The starting design is a 72-residue minibinder directed at a DNA primase/polymerase bifunctional N-terminal domain-containing protein from Nocardia nova.

Target sequence: MFERCHTAHEVAHVYRSLGFEVSCVFDRASLIAGLRVGAVCMPPDIGAAVRNLMNCVRPVHAPVFSSTYRSSKREWIFLVGPPWSPAVETHERQLAQAGVRLLVSGQRLWLPMSDNPIGWFWLEEPRGETLPSRTNVLEAARHVLRRRARVR

Starting binder sequence: LPGLTPEQIAENRRRGRAIVAADGGDLTREEKQEALSLFFWKMLDKGRPLTDDEMRALLEEARPHFERVRAQ

A model of the two together, with the target as the first chain:
Amino acid sequence: MFERCHTAHEVAHVYRSLGFEVSCVFDRASLIAGLRVGAVCMPPDIGAAVRNLMNCVRPVHAPVFSSTYRSSKREWIFLVGPPWSPAVETHERQLAQAGVRLLVSGQRLWLPMSDNPIGWFWLEEPRGETLPSRTNVLEAARHVLRRRARVR
Amino acid sequence: LPGLTPEQIAENRRRGRAIVAADGGDLTREEKQEALSLFFWKMLDKGRPLTDDEMRALLEEARPHFERVRAQ
């Protein structure tokens, strides 16, 4: 993804060529979470199950990166598009207790800067601005958590 | 998928397509796909295929969100 990049501005240019509104601040690419583009963070084991369940609904390209930036624990971060139902928001407390959270609108999301699989790296690279709805990602997470509770 | 047969899932999808075709003619291709996804998730909640009335209600609930996204 970044083979020919030598500067943060070149990395930001790659993201912009994919249609993302990114800024280069503190020598790092980032975007501001909002209605058009957001992020859902979750533990890796939940993230893997979410990807599998979403593919049962319909095949969808879901950009996902792995990060340890703000935690000693690794998280998977899904890039997400707009919601199609407000009902997802009524489950935020239950999701948050399992480590599944939607990034608050207006928060800055720092993006992977290299292809090196240390710290920050894409598990599923973005191919363009087309993203799964946050409703689908959060619904998949809710059902993954319900399934795990029943199997116990 | 717990409590649902492949036949029940196919039934829900087939009926969902019919509802979207009848009542969703103003929707984009993407919006139609999202409506079908919402029908799927609700089917999982209920453990059975949705009724036509349930699908219509979900579609009408989703319209303002589709419109808000288009305005941006």
């Amino acid at each position: 993804m970044f083979e020919r990049c030598h500067t943060a501005h070149e990395v930001a240019h790659v993201y912009r060529s994919l249609g993302f509104e990114v800024s280069c601040v503190f020598d790092r690419a980032s975007l501001i979470a909002g209605l058009r583009v957001g992020a859902v963070c979750m533990p890796p084991d939940i993230g893997a199950a979410v990807r599998n369940l979403m593919n049962c609904v319909r095949p969808v390209h879901a950009p996902v990166f792995s990060s340890t930036y703000r935690s000693s624990k690794r998280e998977w971060i899904f890039l997400v598009g707009p919601p199609w139902s407000p009902a997802v928001e009524t489950h935020e407390r239950q999701l948050a207790q399992a480590g599944v959270r939607l990034l608050v609108s207006g928060q800055r999301l720092w993006l992977p800067m290299s292809d090196n699989p240390i710290g920050w790296f894409w598990l599923e690279e973005p191919r363009g601005e087309t993203l799964p709805s946050r409703t689908n990602v959060l619904e998949a997470a809710r059902h993954v958590l319900r399934r795990r509770a029943r199997v116990r | 998928l717990p409590g649902l047969t492949p036949e029940q899932i196919a039934e829900n999808r087939r009926r969902g397509r019919a509802i979207v075709a009848a009542d969703g003619g103003d929707l984009t291709r993407e919006e139609k796909q999202e409506a079908l996804s919402l029908f799927f998730w609700k089917m999982l909640d209920k453990g059975r295929p949705l009724t036509d009335d349930e699908m219509r209600a979900l579609l009408e609930e989703a319209r303002p969100h589709f419109e808000r996204v288009r305005a941006q």

The binder lays its second helix against the target. Its Trp41 sits among target residues Leu53, Val57, Asn136, Glu139, Ala140 and His143, with binder Glu34 making hydrogen bonds on one side and binder Asp45 making salt bridges on the other. The third helix rests against the target's stretch from Pro82 to Pro86. All structures, and all verdicts on whether binding goes up, down or nowhere, are computed rather than measured.

Each mutant carries substitutions in the binder and is compared with the incumbent, the best design so far.

## Mutant 1: K42R

What's the predicted binding outcome of K42R?

An improvement. The substitution keeps a positive charge on the second helix while exchanging an amino group for a broader guanidinium. Neither side chain holds a steady contact with the target in this comparison, so the contacts leave the gain unexplained. K42R is carried forward.

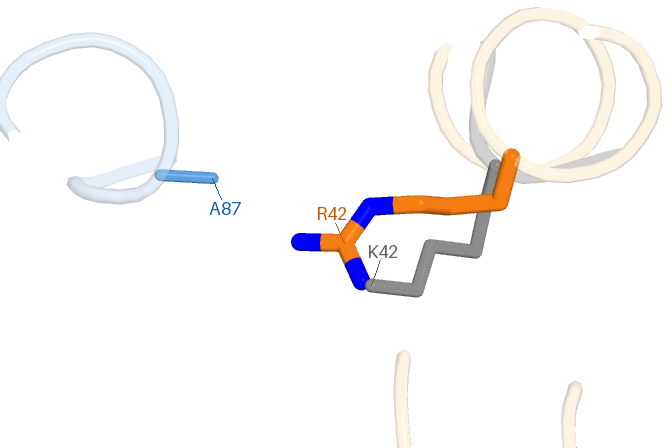
K42R is shown with target Ala87, with the old side chain in gray, the new one in orange and the target in blue. The close-ups each come from a single predicted structure, whose polar contacts are dashed; a bond that most other predictions lack is treated as absent in the text.

## Mutant 2: S37V and L38F

What happens to affinity when S37V and L38F are introduced together?

Predicted affinity rises. On the second helix, Ser37 only grazes target Val57, Arg58 and Asn136, whereas valine packs against them. Binder Leu38 just brushes target Ser85, whereas phenylalanine lies against Trp84, Ser85 and Thr135. Nearby contacts also rearrange, with binder Glu34 gaining target Pro132 and binder Glu31 leaving target Trp84. Fuller nonpolar packing probably helps, though neither substitution can be credited alone. Both join the incumbent.

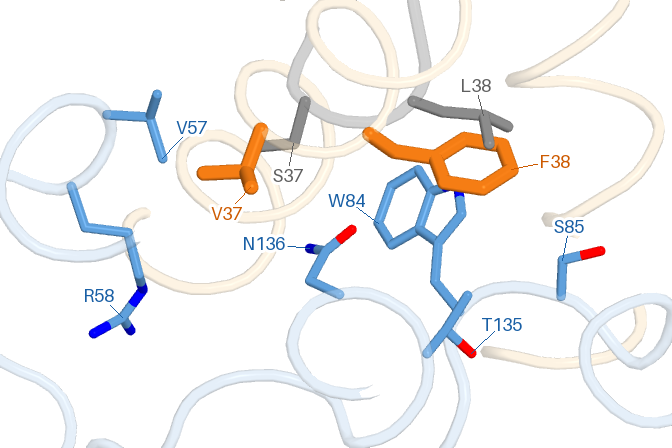
S37V and L38F are shown with target Val57, Arg58, Trp84, Ser85, Thr135 and Asn136.

## Mutant 3: A35M and R42E

For the mutant with A35M and R42E, in which direction does binding move, if at all?

Steeply downward, by prediction, and no reliable bound arrangement emerges. In the incumbent, Ala35 lies against target Trp84, and Arg42 now forms a salt bridge with target Glu139, although target Arg142 is also close. Methionine may crowd the tryptophan, and glutamate may be repelled by Glu139, but the effects cannot be separated.

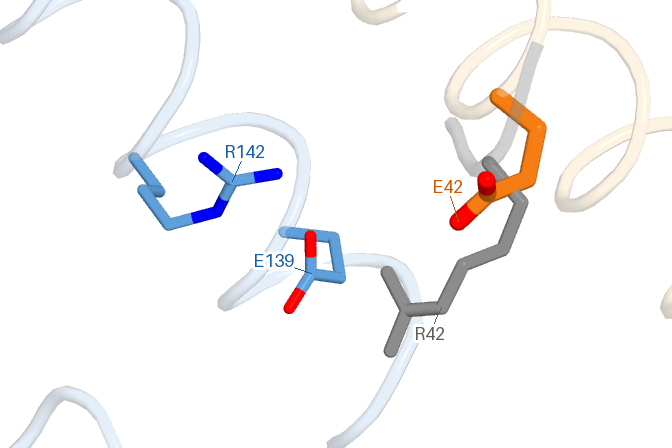
R42E is shown with target Glu139 and Arg142.

## Mutant 4: E34L and Q72W

What's the binding outcome of E34L with Q72W?

A large predicted reduction, with the binder's position left uncertain. Binder Glu34 forms a salt bridge with target Arg58, packs against Pro132 and Ser133, and hydrogen bonds to Asn136 and the Ser133 backbone. A leucine side chain cannot supply those polar bonds. That is a plausible cause, though a bulky tryptophan at the binder's terminus, where Gln72 touches target Leu35, may contribute.

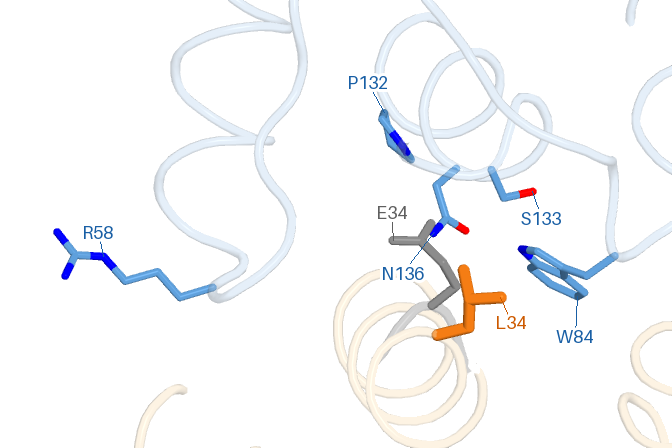
E34L is shown with target Arg58, Trp84, Pro132, Ser133 and Asn136.

## Mutant 5: V37E

What happens to affinity when V37E is introduced?

Computed affinity falls sharply, and the binder cannot be placed with confidence. Its Val37 fits against target Val57, Arg58 and Asn136. A nearby arginine might seem to invite an acid, but glutamate is longer than valine and costly to remove from water, so it probably suits this close packing poorly.

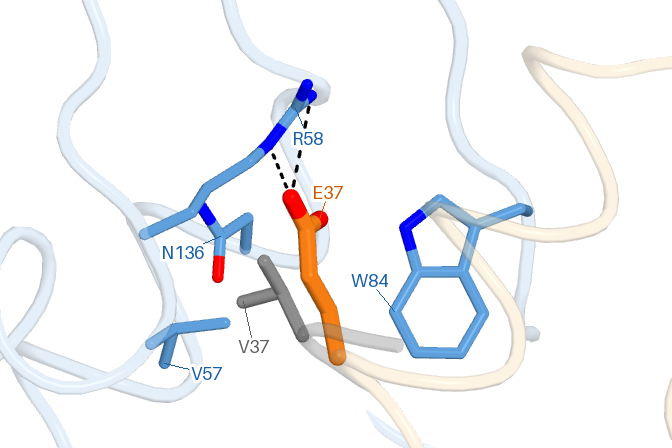
V37E is shown with target Val57, Arg58, Trp84 and Asn136.

## Mutant 6: E30R

Which way, if any, does binding shift for E30R?

Downward: modelled binding deteriorates. Either side chain at this second-helix position rests against target Thr130, but the mutant loses the salt bridge between binder Glu34 and target Arg58. The charge reversal may therefore act indirectly, by disturbing a neighboring pair.

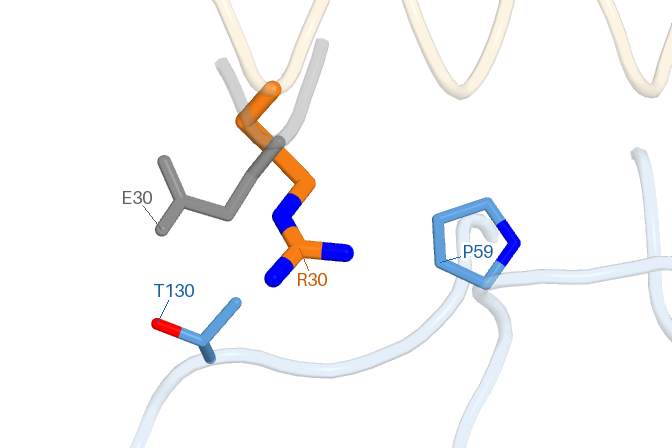
E30R is shown with target Pro59 and Thr130.

## Mutant 7: P2V

What does P2V mean for binding?

A predicted reduction. In the binder's opening loop, proline and valine alike make only glancing contact with target Arg150, and binder His65 even gains packing against target Trp84. These contacts do not account for the decline.

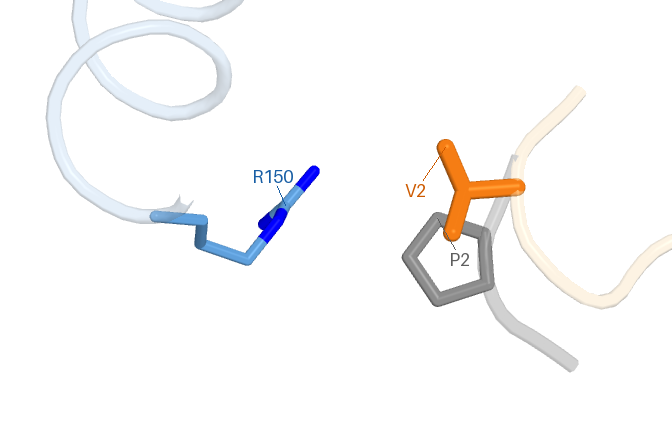
P2V is shown with target Arg150.

## Mutant 8: F66Y

How does affinity respond when F66Y enters the binder?

It is predicted to fall. Both rings pack against target Trp84 from the third helix, and binder Leu27 also reaches that tryptophan in the mutant. No lost contact explains the result, though tyrosine's added hydroxyl may be awkward in a nonpolar setting.

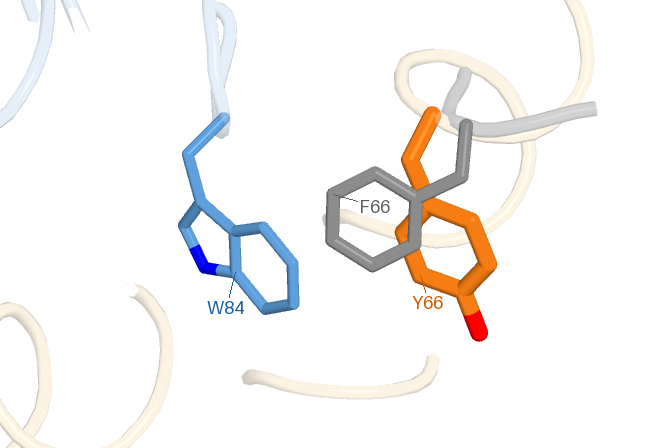
F66Y is shown with target Trp84.

## Mutant 9: L44R

For L44R, what is the direction of any change in binding?

Downward: binding is expected to weaken. Leu44, on the second helix, leans on target His143. Arginine gives up that packing and brings its positive charge near target Arg147, which probably repels it. Binder Trp41 also loses a hydrogen bond to target Asn136, and a new contact between binder Glu61 and target Pro86 apparently does not compensate.

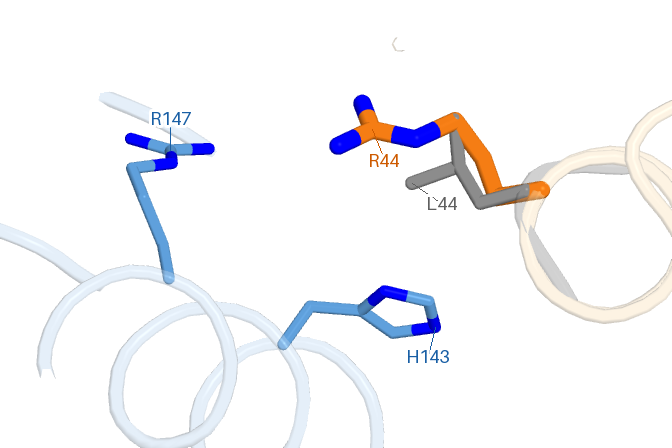
L44R is shown with target His143 and Arg147.

## Mutant 10: A35V and R42A

What's the binding outcome of combining A35V and R42A?

A large computed reduction, without a dependable model of the complex. Alanine at binder position 42 cannot form the salt bridge to target Glu139, while branched valine adds bulk where binder Ala35 meets target Trp84. Either substitution, or both, could be responsible.

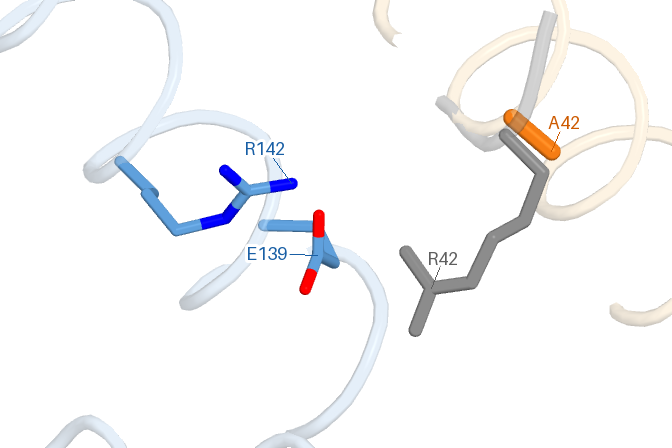
R42A is shown with target Glu139 and Arg142.

## Mutant 11: R42Y

What happens to affinity when R42Y is introduced alone?

Predicted affinity drops steeply. Tyrosine loses the salt bridge to target Glu139 and finds no lasting partner. Binder Phe38 also leaves target Trp84 and Ser85, while binder Gln33 and Glu34 pick up target Val60, suggesting that the helix shifts. Arginine may help hold it in place, and since lysine also fares less well, reach or shape probably matters along with charge.

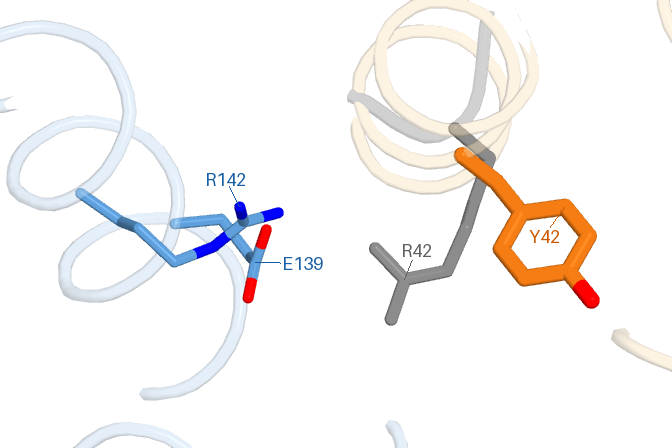
R42Y is shown with target Glu139 and Arg142.

## Mutant 12: E34S

In which direction, if either, does E34S take binding?

Far downward in the prediction. Serine keeps the backbone hydrogen bond to target Asn136 and touches Trp84, but the Arg58 salt bridge and glutamate's side-chain hydrogen bonds disappear. Serine is polar, yet probably too short to span these partners. The decline comes despite new packing of binder Phe38 and His65 against target Glu139 and Ser85, respectively.

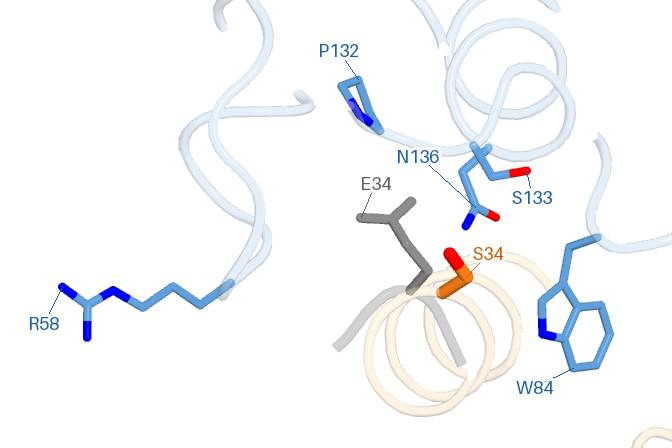
E34S is shown with target Arg58, Trp84, Pro132, Ser133 and Asn136.

## Mutant 13: E34Y

What's the binding outcome of E34Y?

A large predicted reduction, and no convincing placement on the target. Tyrosine offers length and a hydroxyl, but it is neutral and its ring is rigid. It probably cannot reproduce glutamate's links to target Arg58, Ser133 and Asn136.

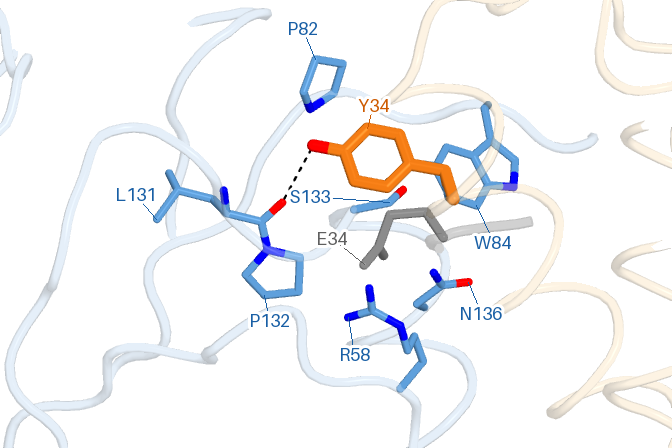
E34Y is shown with target residues including Arg58, Trp84, Pro132, Ser133 and Asn136.

## Mutant 14: V37A and F38I

What becomes of affinity with V37A and F38I?

Modelled affinity falls a long way. Alanine merely skims target Val57 and Asn136, and isoleucine keeps target Trp84 but loses Ser85 and Thr135. Binder Glu34 gains a hydrogen bond to target Ser133 while losing other contacts, including the Arg58 salt bridge. The smaller pair seems to underfill the interface, though each one's share is unknown.

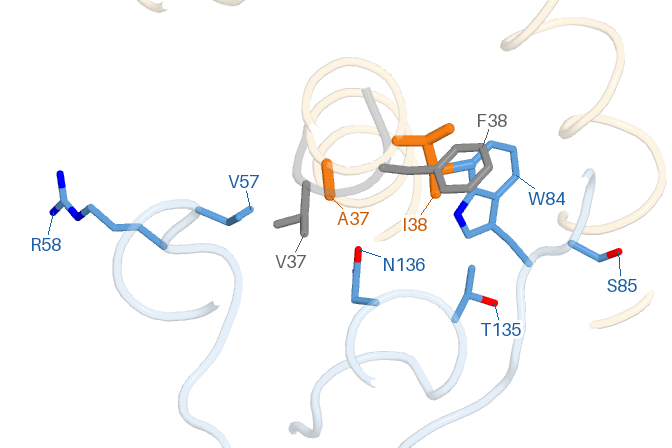
V37A and F38I are shown with target Val57, Arg58, Trp84, Ser85, Thr135 and Asn136.

## Mutant 15: P2D

For P2D, which way does binding move, if at all?

No meaningful change is predicted. Aspartate turns proline's faint touch on target Arg150 into a salt bridge, but an ion pair made from a loop may barely repay its cost in lost hydration and mobility. The incumbent keeps Pro2.

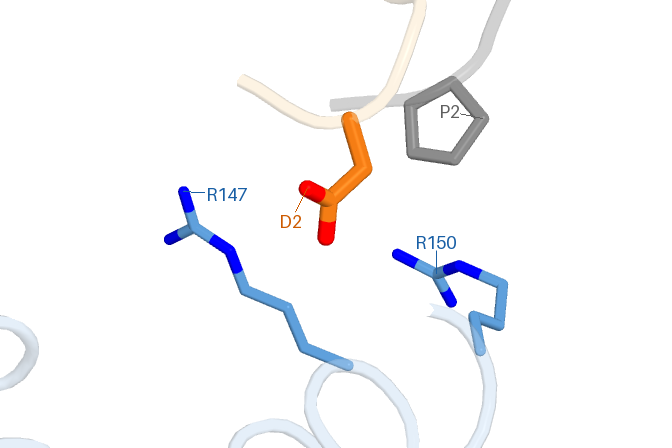
P2D is shown with target Arg147 and Arg150.

## Mutant 16: E30A and D45N

What's the binding outcome of E30A together with D45N?

A large computed reduction, leaving the bound structure in doubt. Binder Asp45, though near target Glu139, forms salt bridges with Arg142 and Arg146 and a hydrogen bond with His143. Neutral asparagine cannot keep the bridges, which is a likely cost. However, E30A also trims the side chain that meets target Thr130, so the cause is not isolated.

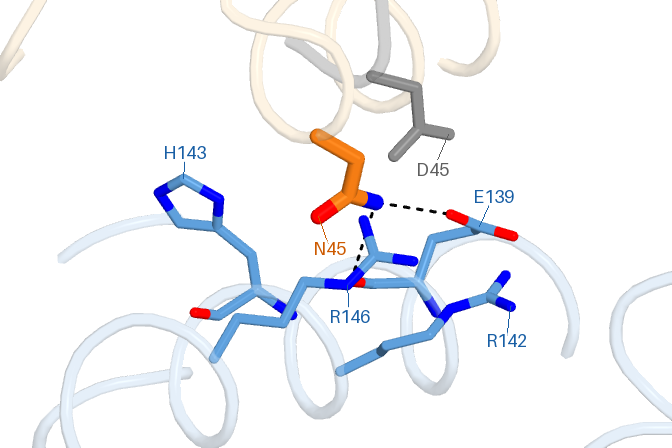
D45N is shown with target Glu139, Arg142, His143 and Arg146.

## Mutant 17: Q33V

What happens to affinity when Q33V is introduced?

Predicted affinity rises. Glutamine and valine both pack against target Pro59 from the second helix, so no new partner explains the gain. A compact nonpolar side chain may simply match the proline ring better than a flexible amide does. Q33V is carried forward.

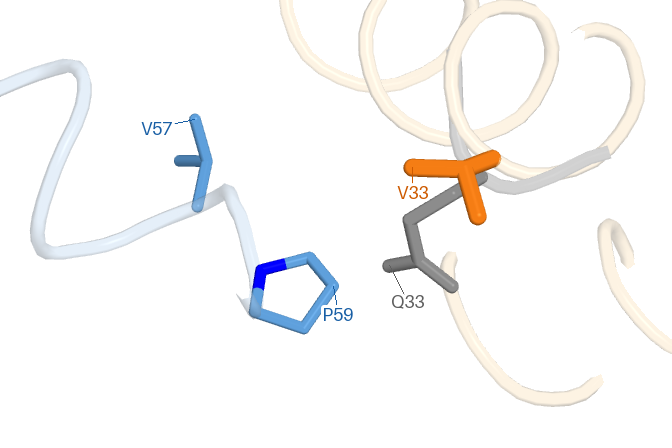
Q33V is shown with target Val57 and Pro59.

## The resulting design

The best design overall carries Q33V, S37V, L38F and K42R. It is predicted to bind far better than the starting design, and its interface is modelled with confidence.

Final binder sequence: LPGLTPEQIAENRRRGRAIVAADGGDLTREEKVEALVFFFWRMLDKGRPLTDDEMRALLEEARPHFERVRAQ

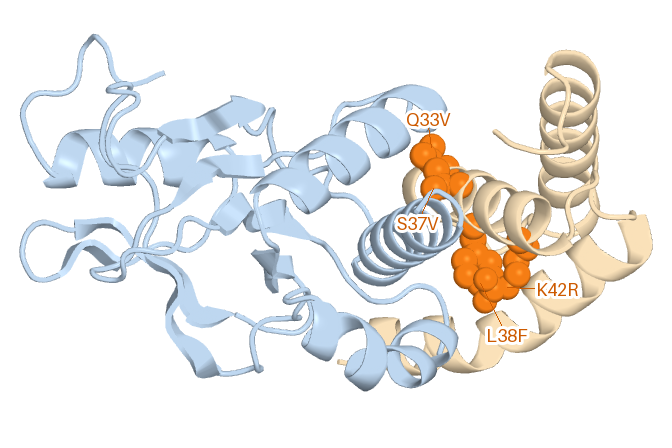
The whole final complex is shown with the target in pale blue, the binder in pale orange and the side chains that differ from the start as orange spheres.

## What this target wants

The predictions favor a binder helix that combines nonpolar packing with well-placed charges. Compact Val33 suits target Pro59, Val37 fits against target Val57, Arg58 and Asn136, and aromatic Phe38 covers target Trp84, Ser85 and Thr135, although positions 37 and 38 improve as a pair. Binder Leu44 is preferred to arginine against target His143, and binder Phe66 to tyrosine against target Trp84. Binder Trp41 is central to the modelled interface, but no mutant tests it.

Among the charges, the clearest preferences are binder Glu34, facing target Arg58, Ser133 and Asn136, and binder Arg42, facing target Glu139. Binder Asp45 beside target Arg142 and Arg146, and small binder Ala35 beside target Trp84, also look worth keeping, though only double mutants support this.

The predictions argue against replacing the binder's Glu34 or Arg42, placing an acid at position 37, shrinking positions 37 and 38 together, putting arginine at 30 or 44, or exchanging Pro2 for valine.